Side-chain swaps in a minibinder against a pyridoxamine 5'-phosphate oxidase family protein

The starting design is an 80-residue, three-helix minibinder directed at a pyridoxamine 5'-phosphate oxidase family protein from Actinomycetes. All structures and binding effects here are computed, not measured.

Target: MTGARLTELGRDEALKLLGSVELGRIVFTEHALPAIRPVNHIVDDEDVIIRSHTGAALTSSVDTVVAYEADDIDPRTHTGWSVIITGIARKVTDEAAIARYERALQPWVDRSMDQVLRIHAEFVTGFTLTGGPRG

Starting design: DESAFEEFLEAVERYLESGDLSEEEMLRAAEEVFGPYFEDLIREAGGDPERIRQFREIFRAAMQLQFRRLQLAFDDYEDQ

Structure prediction before any mutation:
Amino acid sequence: MTGARLTELGRDEALKLLGSVELGRIVFTEHALPAIRPVNHIVDDEDVIIRSHTGAALTSSVDTVVAYEADDIDPRTHTGWSVIITGIARKVTDEAAIARYERALQPWVDRSMDQVLRIHAEFVTGFTLTGGPRG
Amino acid sequence: DESAFEEFLEAVERYLESGDLSEEEMLRAAEEVFGPYFEDLIREAGGDPERIRQFREIFRAAMQLQFRRLQLAFDDYEDQ
């Protein structure tokens, strides 16, 4: 862990980087304890959009405060970024929005999905990593 | 409040570089730096105290996740 430097990301840049990857981790409360699940996402404006499976633990996250983390860090160069957004997860109920999001979210498994969730980025934190003296 | 974020990021750098500061101390410091911002932000958006508490708890868990992912990326450096 030598030579790494962290520089704060602004909101717009953090959201752009978040949208540049398709896999992240949702942090939510399950049975009064933090739970973490990897999921696929897209970013629409200032919202993180995810799909969840029927009956999955993510159903308990609807209408609760959640966080969403994504990163892309190269362990050999110590360069990259990490972003957390924090907001409330809501079920998307508008049929046109659901259809649009389902087309944009490519499932890792070609199976039906139960619901589409939206997390508005109420609070955004993030940083970039540079490789220190050699970077 | 840019200077508070910069000081926090410098503390994260020291933690990643040396491990001298415990993860629990780092998380407590993060809550002190970010806590007032959550309260102001959510209050301005009409949030109640329970929502503020939820933000603090979830953000703390997310920071812990973020620190662990950073540690893993840097600890893999011993694969030579």

The binder lies mostly across the target's strands. Helix 3 runs from target V65 and I88, over target I84 and S82, to target H78, and its R69 forms salt bridges with target E69 and D71. Helix 1 follows the target's N-terminal strand, where binder E13 hydrogen-bonds to the backbone of target L6. Helix 2 brings F34, F38 and L41 against target F123.

Each variant is built on and compared with the working design, the best so far. Residues belong to the binder unless marked as the target's.

1. After L16→Q/E17→W, the binder shows a predicted loss in affinity. Both positions sit at the rim of helix 1. Q16 grazes target A4 where leucine grazed target L6, and W17 leans on target M1, which glutamate only brushed. E13 loses its hydrogen bond and L9 leaves target T7 and E8, suggesting that helix 1 sits less well along the strand.

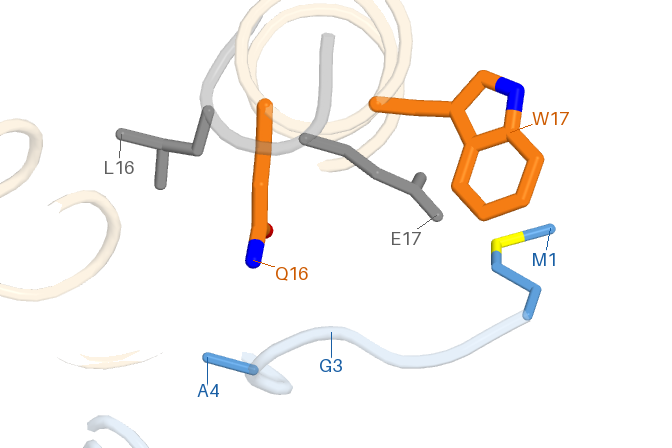
L16→Q/E17→W near target M1, G3 and A4, with the old binder laid onto the new pose, old side chains in gray, new ones in orange and target residues in blue. The close-ups each come from a single predicted structure, whose polar contacts are dashed; only those that persist from model to model count as bonds in the text.

2. The entry for E13→I/R51→S lists its predicted effect on binding as unfavorable. I13 still touches target L6, but its side chain cannot hydrogen-bond to the backbone there. On helix 3, the short S51 gives up arginine's contact with target V65 and I88, and Q54 and I58 also lose target V65. Either swap could be responsible.

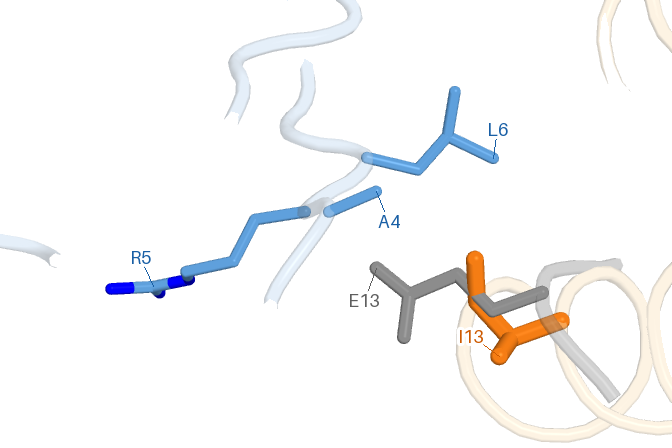
E13→I beside target A4, R5 and L6.

3. F59→L/R69→E in the binder is expected to lower affinity sharply. No reliable pose emerges, so only the old contacts offer clues. F59 covered target I84, F123 and T125, and leucine offers less surface. Reversing the charge of R69 would put an acid beside target E69 and D71, plausibly turning attraction into repulsion.

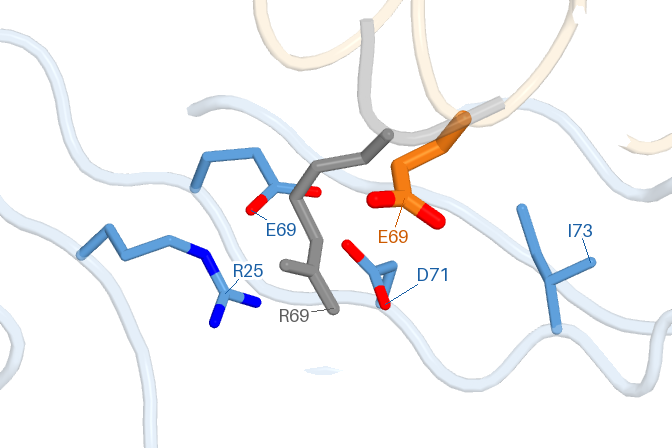
R69→E with target R25, E69, D71 and I73.

4. After E13→A/R51→E, the modelled affinity falls. Neither new side chain holds a steady contact: A13 loses the hydrogen bond to target L6, and E51 leaves target V65 and I88. These two positions have now been changed together twice, so their separate contributions remain unclear.

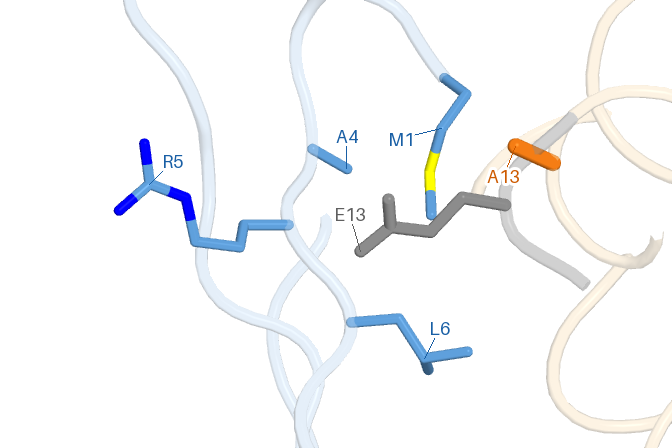
E13→A with target M1, A4, R5 and L6.

5. For F38→Y/Q66→E, the predicted effect on binding is strongly unfavorable. Y38 still meets target F123. E66 keeps glutamine's hydrogen bond to target S82 but loses target I84, while R69 loses its salt bridge to target E69 and M-shaped packing is not recovered elsewhere, with L70 also leaving target F127. A negative charge may be poorly tolerated between the hydrophobic target I84 and F127, though the added hydroxyl at position 38 could also contribute.

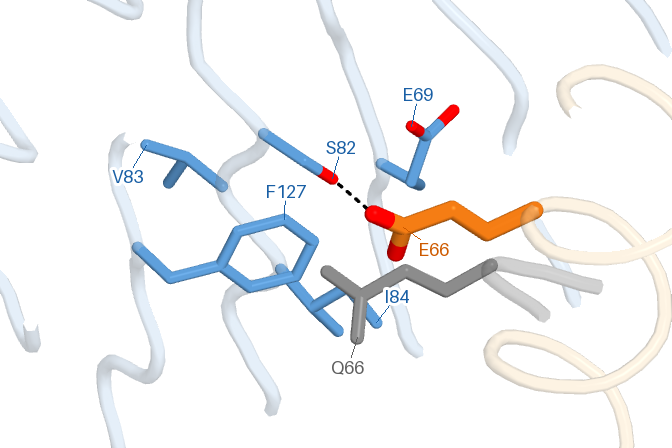
Q66→E among target E69, S82, V83, I84 and F127.

6. F34→Y/L70→Y is expected to lower affinity. Y34 adds target T125 to its contact with target F123. Y70 reaches further than leucine, touching target L6 and L129 and hydrogen-bonding to the backbone of target S82 and F127. However, the salt bridge from R69 to target E69 disappears and L9 slips off target T7 and E8. The larger side chains may make their new contacts at the expense of the surrounding fit.

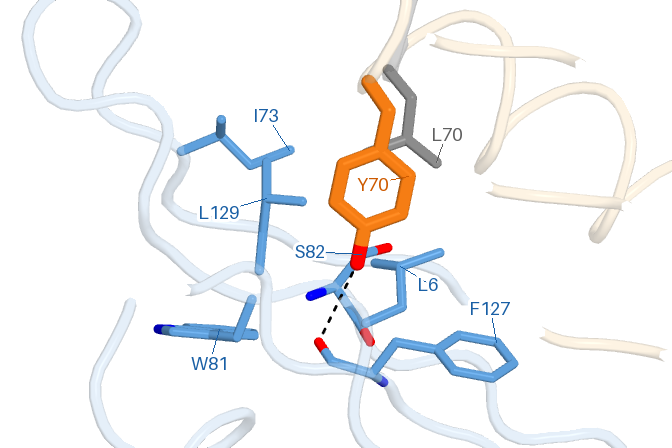
L70→Y among target L6, I73, W81, S82, F127 and L129.

7. After F5→Y/R69→F, the binder shows a large predicted loss in affinity. The model cannot place it with confidence. F5 lay against target E8 at the start of helix 1, and tyrosine adds only a hydroxyl. F69 cannot form salt bridges to target E69 and D71. Both replacements of R69 accompany a steep drop, which points to its positive charge without isolating it.

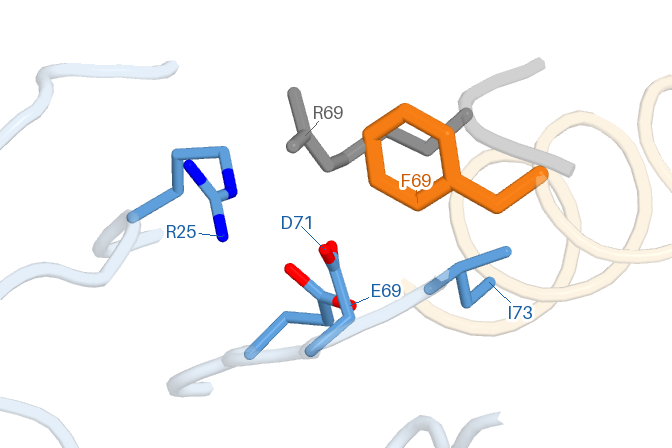
R69→F with target R25, E69, D71 and I73.

8. The entry for F34→M/A62→L lists a strongly unfavorable predicted effect. The pose is again too uncertain to read. F34 supplied a ring against target F123, and A62 sat against target I84 in the middle of helix 3. Leucine may need more room than that spot offers, although the lost ring could matter too.

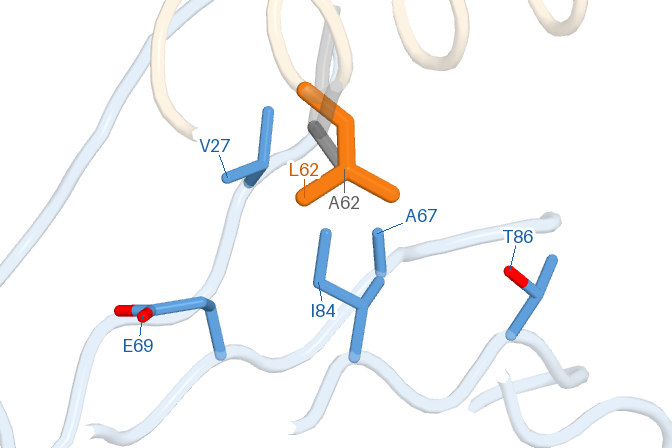
A62→L facing target V27, A67, E69, I84 and T86.

9. V12→F/L70→M in the binder is expected to raise affinity. F12 keeps valine's contact with target L6 and extends to target F127, which F8 now touches as well. M70 retains target I73 and F127 and adds target S82. Fuller hydrophobic cover around target F127 is a likely reason, and flexible methionine may fit where the tyrosine of variant 6 was awkward. The pair becomes part of the working design.

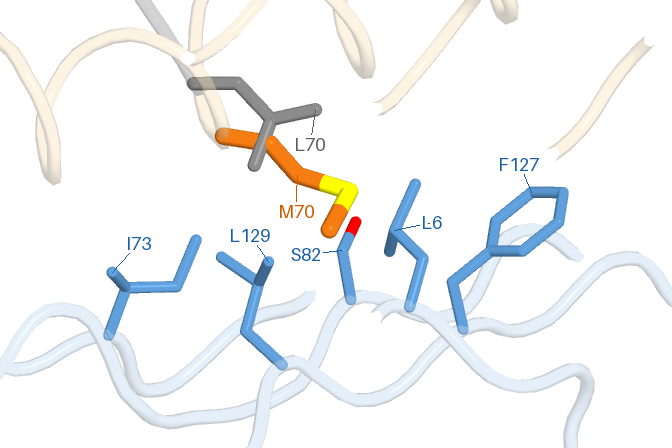
L70→M among target L6, I73, S82, F127 and L129.

10. After E13→V/Q66→N, computed affinity drops below that of the working design. V13 touches target R5 and L6 but lacks the backbone hydrogen bond, as did isoleucine and alanine. The shorter N66 hydrogen-bonds to target E69 and S82, yet no longer reaches target F127. Its new polar contact apparently does not make up for what the two swaps remove.

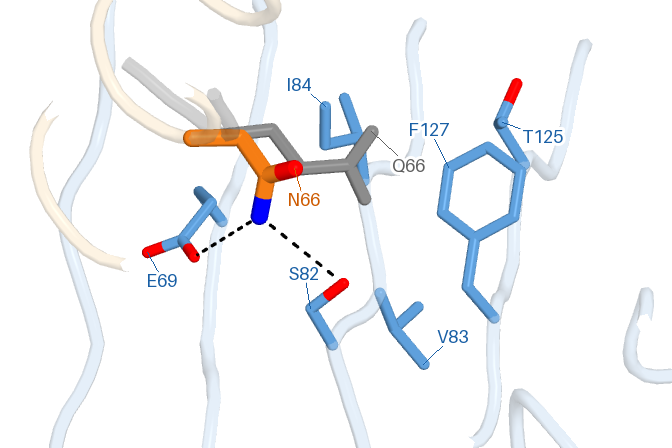
Q66→N among target E69, S82, V83, I84, T125 and F127.

11. The predicted effect of F55→W/A62→W on binding is strongly unfavorable. No dependable pose is found. F55 already lay against target V65, T86 and G87, and A62 against target I84. Two bulky indoles on this face of helix 3 probably keep it from settling onto the strands.

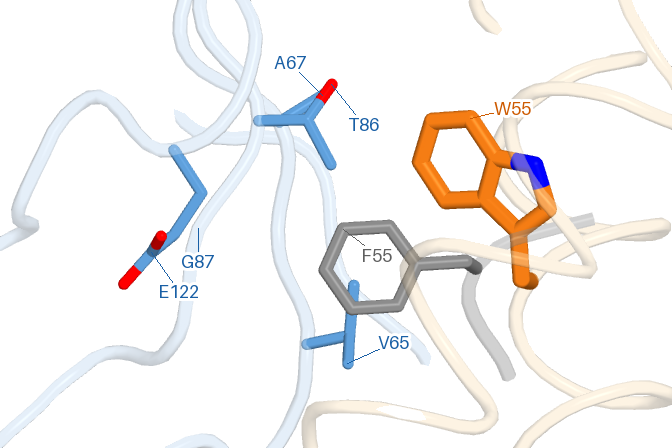
F55→W with target V65, A67, T86, G87 and E122.

12. F5→K/Q66→M is expected to increase affinity. K5 forms a salt bridge with target E8, which phenylalanine could only lie against. M66 gives up the hydrogen bonds to target S82 but nestles among target S82, V83, I84 and F127. Taken with the glutamate and asparagine variants, this suggests that uncharged reach matters more here than hydrogen bonding, though K5 may account for the gain. Both swaps carry forward.

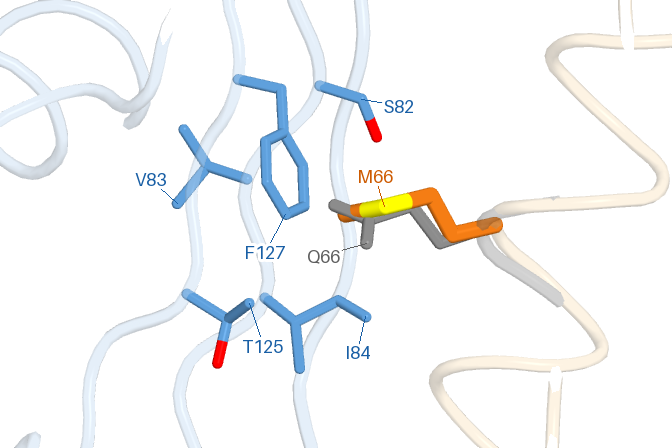
Q66→M among target S82, V83, I84, T125 and F127.

13. After L9→Y/A62→I, the binder shows a large predicted loss in affinity. Y9 hydrogen-bonds to target E8, and I62 touches target V27, A67 and E69 in addition to target I84. Further out, E17 loses the working design's hydrogen bond to the backbone of target A4, R51 leaves target I88, and F55 leaves target G87. Isoleucine may act as a wedge, consistent with the steep drops seen alongside leucine and tryptophan at position 62.

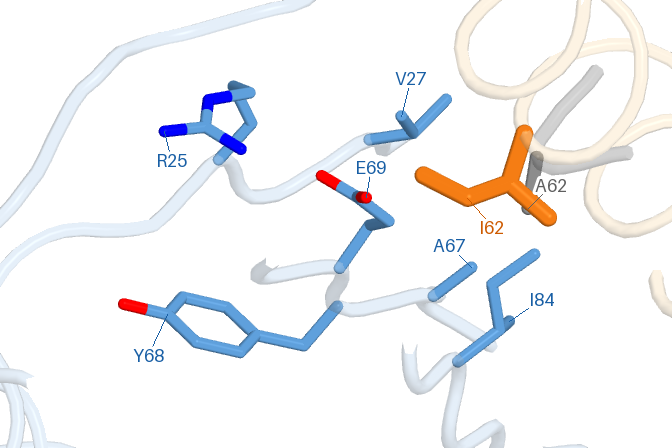
A62→I facing target R25, V27, A67, Y68, E69 and I84.

14. The entry for F38→M/I58→L lists its predicted effect as favorable. M38 keeps the contact with target F123. L58 stays against target V27, F28, V65 and V66 while releasing target A67. Nearby, F55 gains target I88 and M63 gains target I84. The contacts change little, so better seating of helix 3 is only a tentative explanation. The working design takes both swaps.

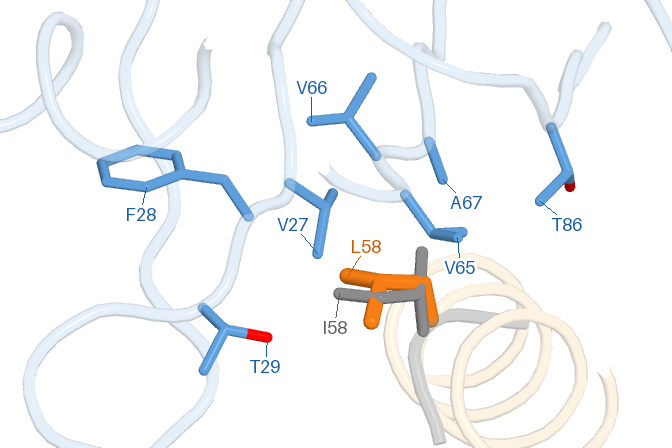
I58→L among target V27, F28, T29, V65, V66, A67 and T86.

15. E17→F/F74→M is expected to leave affinity about the same. F17 trades the hydrogen bond to target A4 for contact with target A4, H78 and L129, the residues that F74 covered. M74 keeps target H78 and L129 but loses target A4. One ring may simply be standing in for the other. Neither swap is kept.

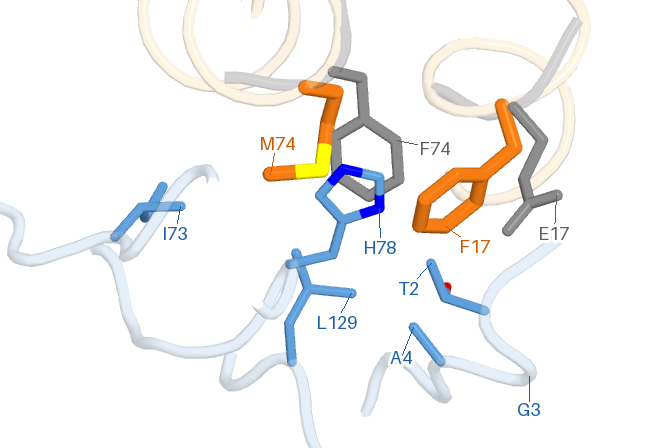
F74→M and E17→F with target T2, G3, A4, I73, H78 and L129.

16. After L41→I/L58→M, predicted affinity is about level with the working design. I41 meets target F123 as leucine did, and M58 keeps the contacts of L58 while adding target A67. Both sites seem to accept a similar hydrophobic side chain, and the working design stays as it is.

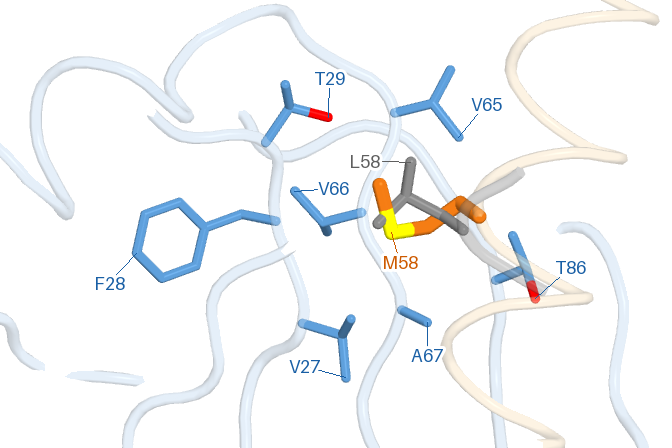
L58→M among target V27, F28, T29, V65, V66, A67 and T86.

The best design overall is variant 14, which carries F5→K/V12→F/F38→M/I58→L/Q66→M/L70→M. It is predicted to bind far better than the start, with a confidently modelled interface.

Final design: DESAKEEFLEAFERYLESGDLSEEEMLRAAEEVFGPYMEDLIREAGGDPERIRQFRELFRAAMQLMFRRMQLAFDDYEDQ

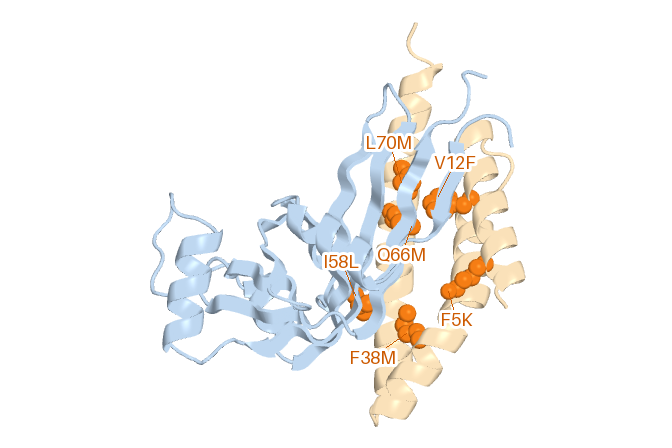
The whole final complex, with the target in pale blue, the binder in pale orange and the side chains that differ from the start as orange spheres.

What this target wants has to be inferred from paired swaps. The predictions favor a close-lying hydrophobic face on helix 3: F55 over target V65 and T86, leucine or methionine at 58 against target V27 and F28, F59 near target F123, and a small alanine at 62 against target I84. They favor flexible methionines at 66 and 70, which join F12 in covering the patch around target L6, I73 and F127. On helix 2, they favor F34, M38 and an aliphatic residue at 41 around target F123.

Around this core, the predictions favor polar side chains with specific partners: R69 with target E69 and D71, K5 with target E8, and E13 with the backbone of target L6. They also favor keeping the long R51 over target V65 and I88. They disfavor bulk at 62, loss of the positive charge at 69, an acid or a shorter amide at 66, and aliphatic replacements at 13. Extra contacts from a larger side chain, as with Y70 or I62, can come with weaker predicted binding when neighboring contacts are lost.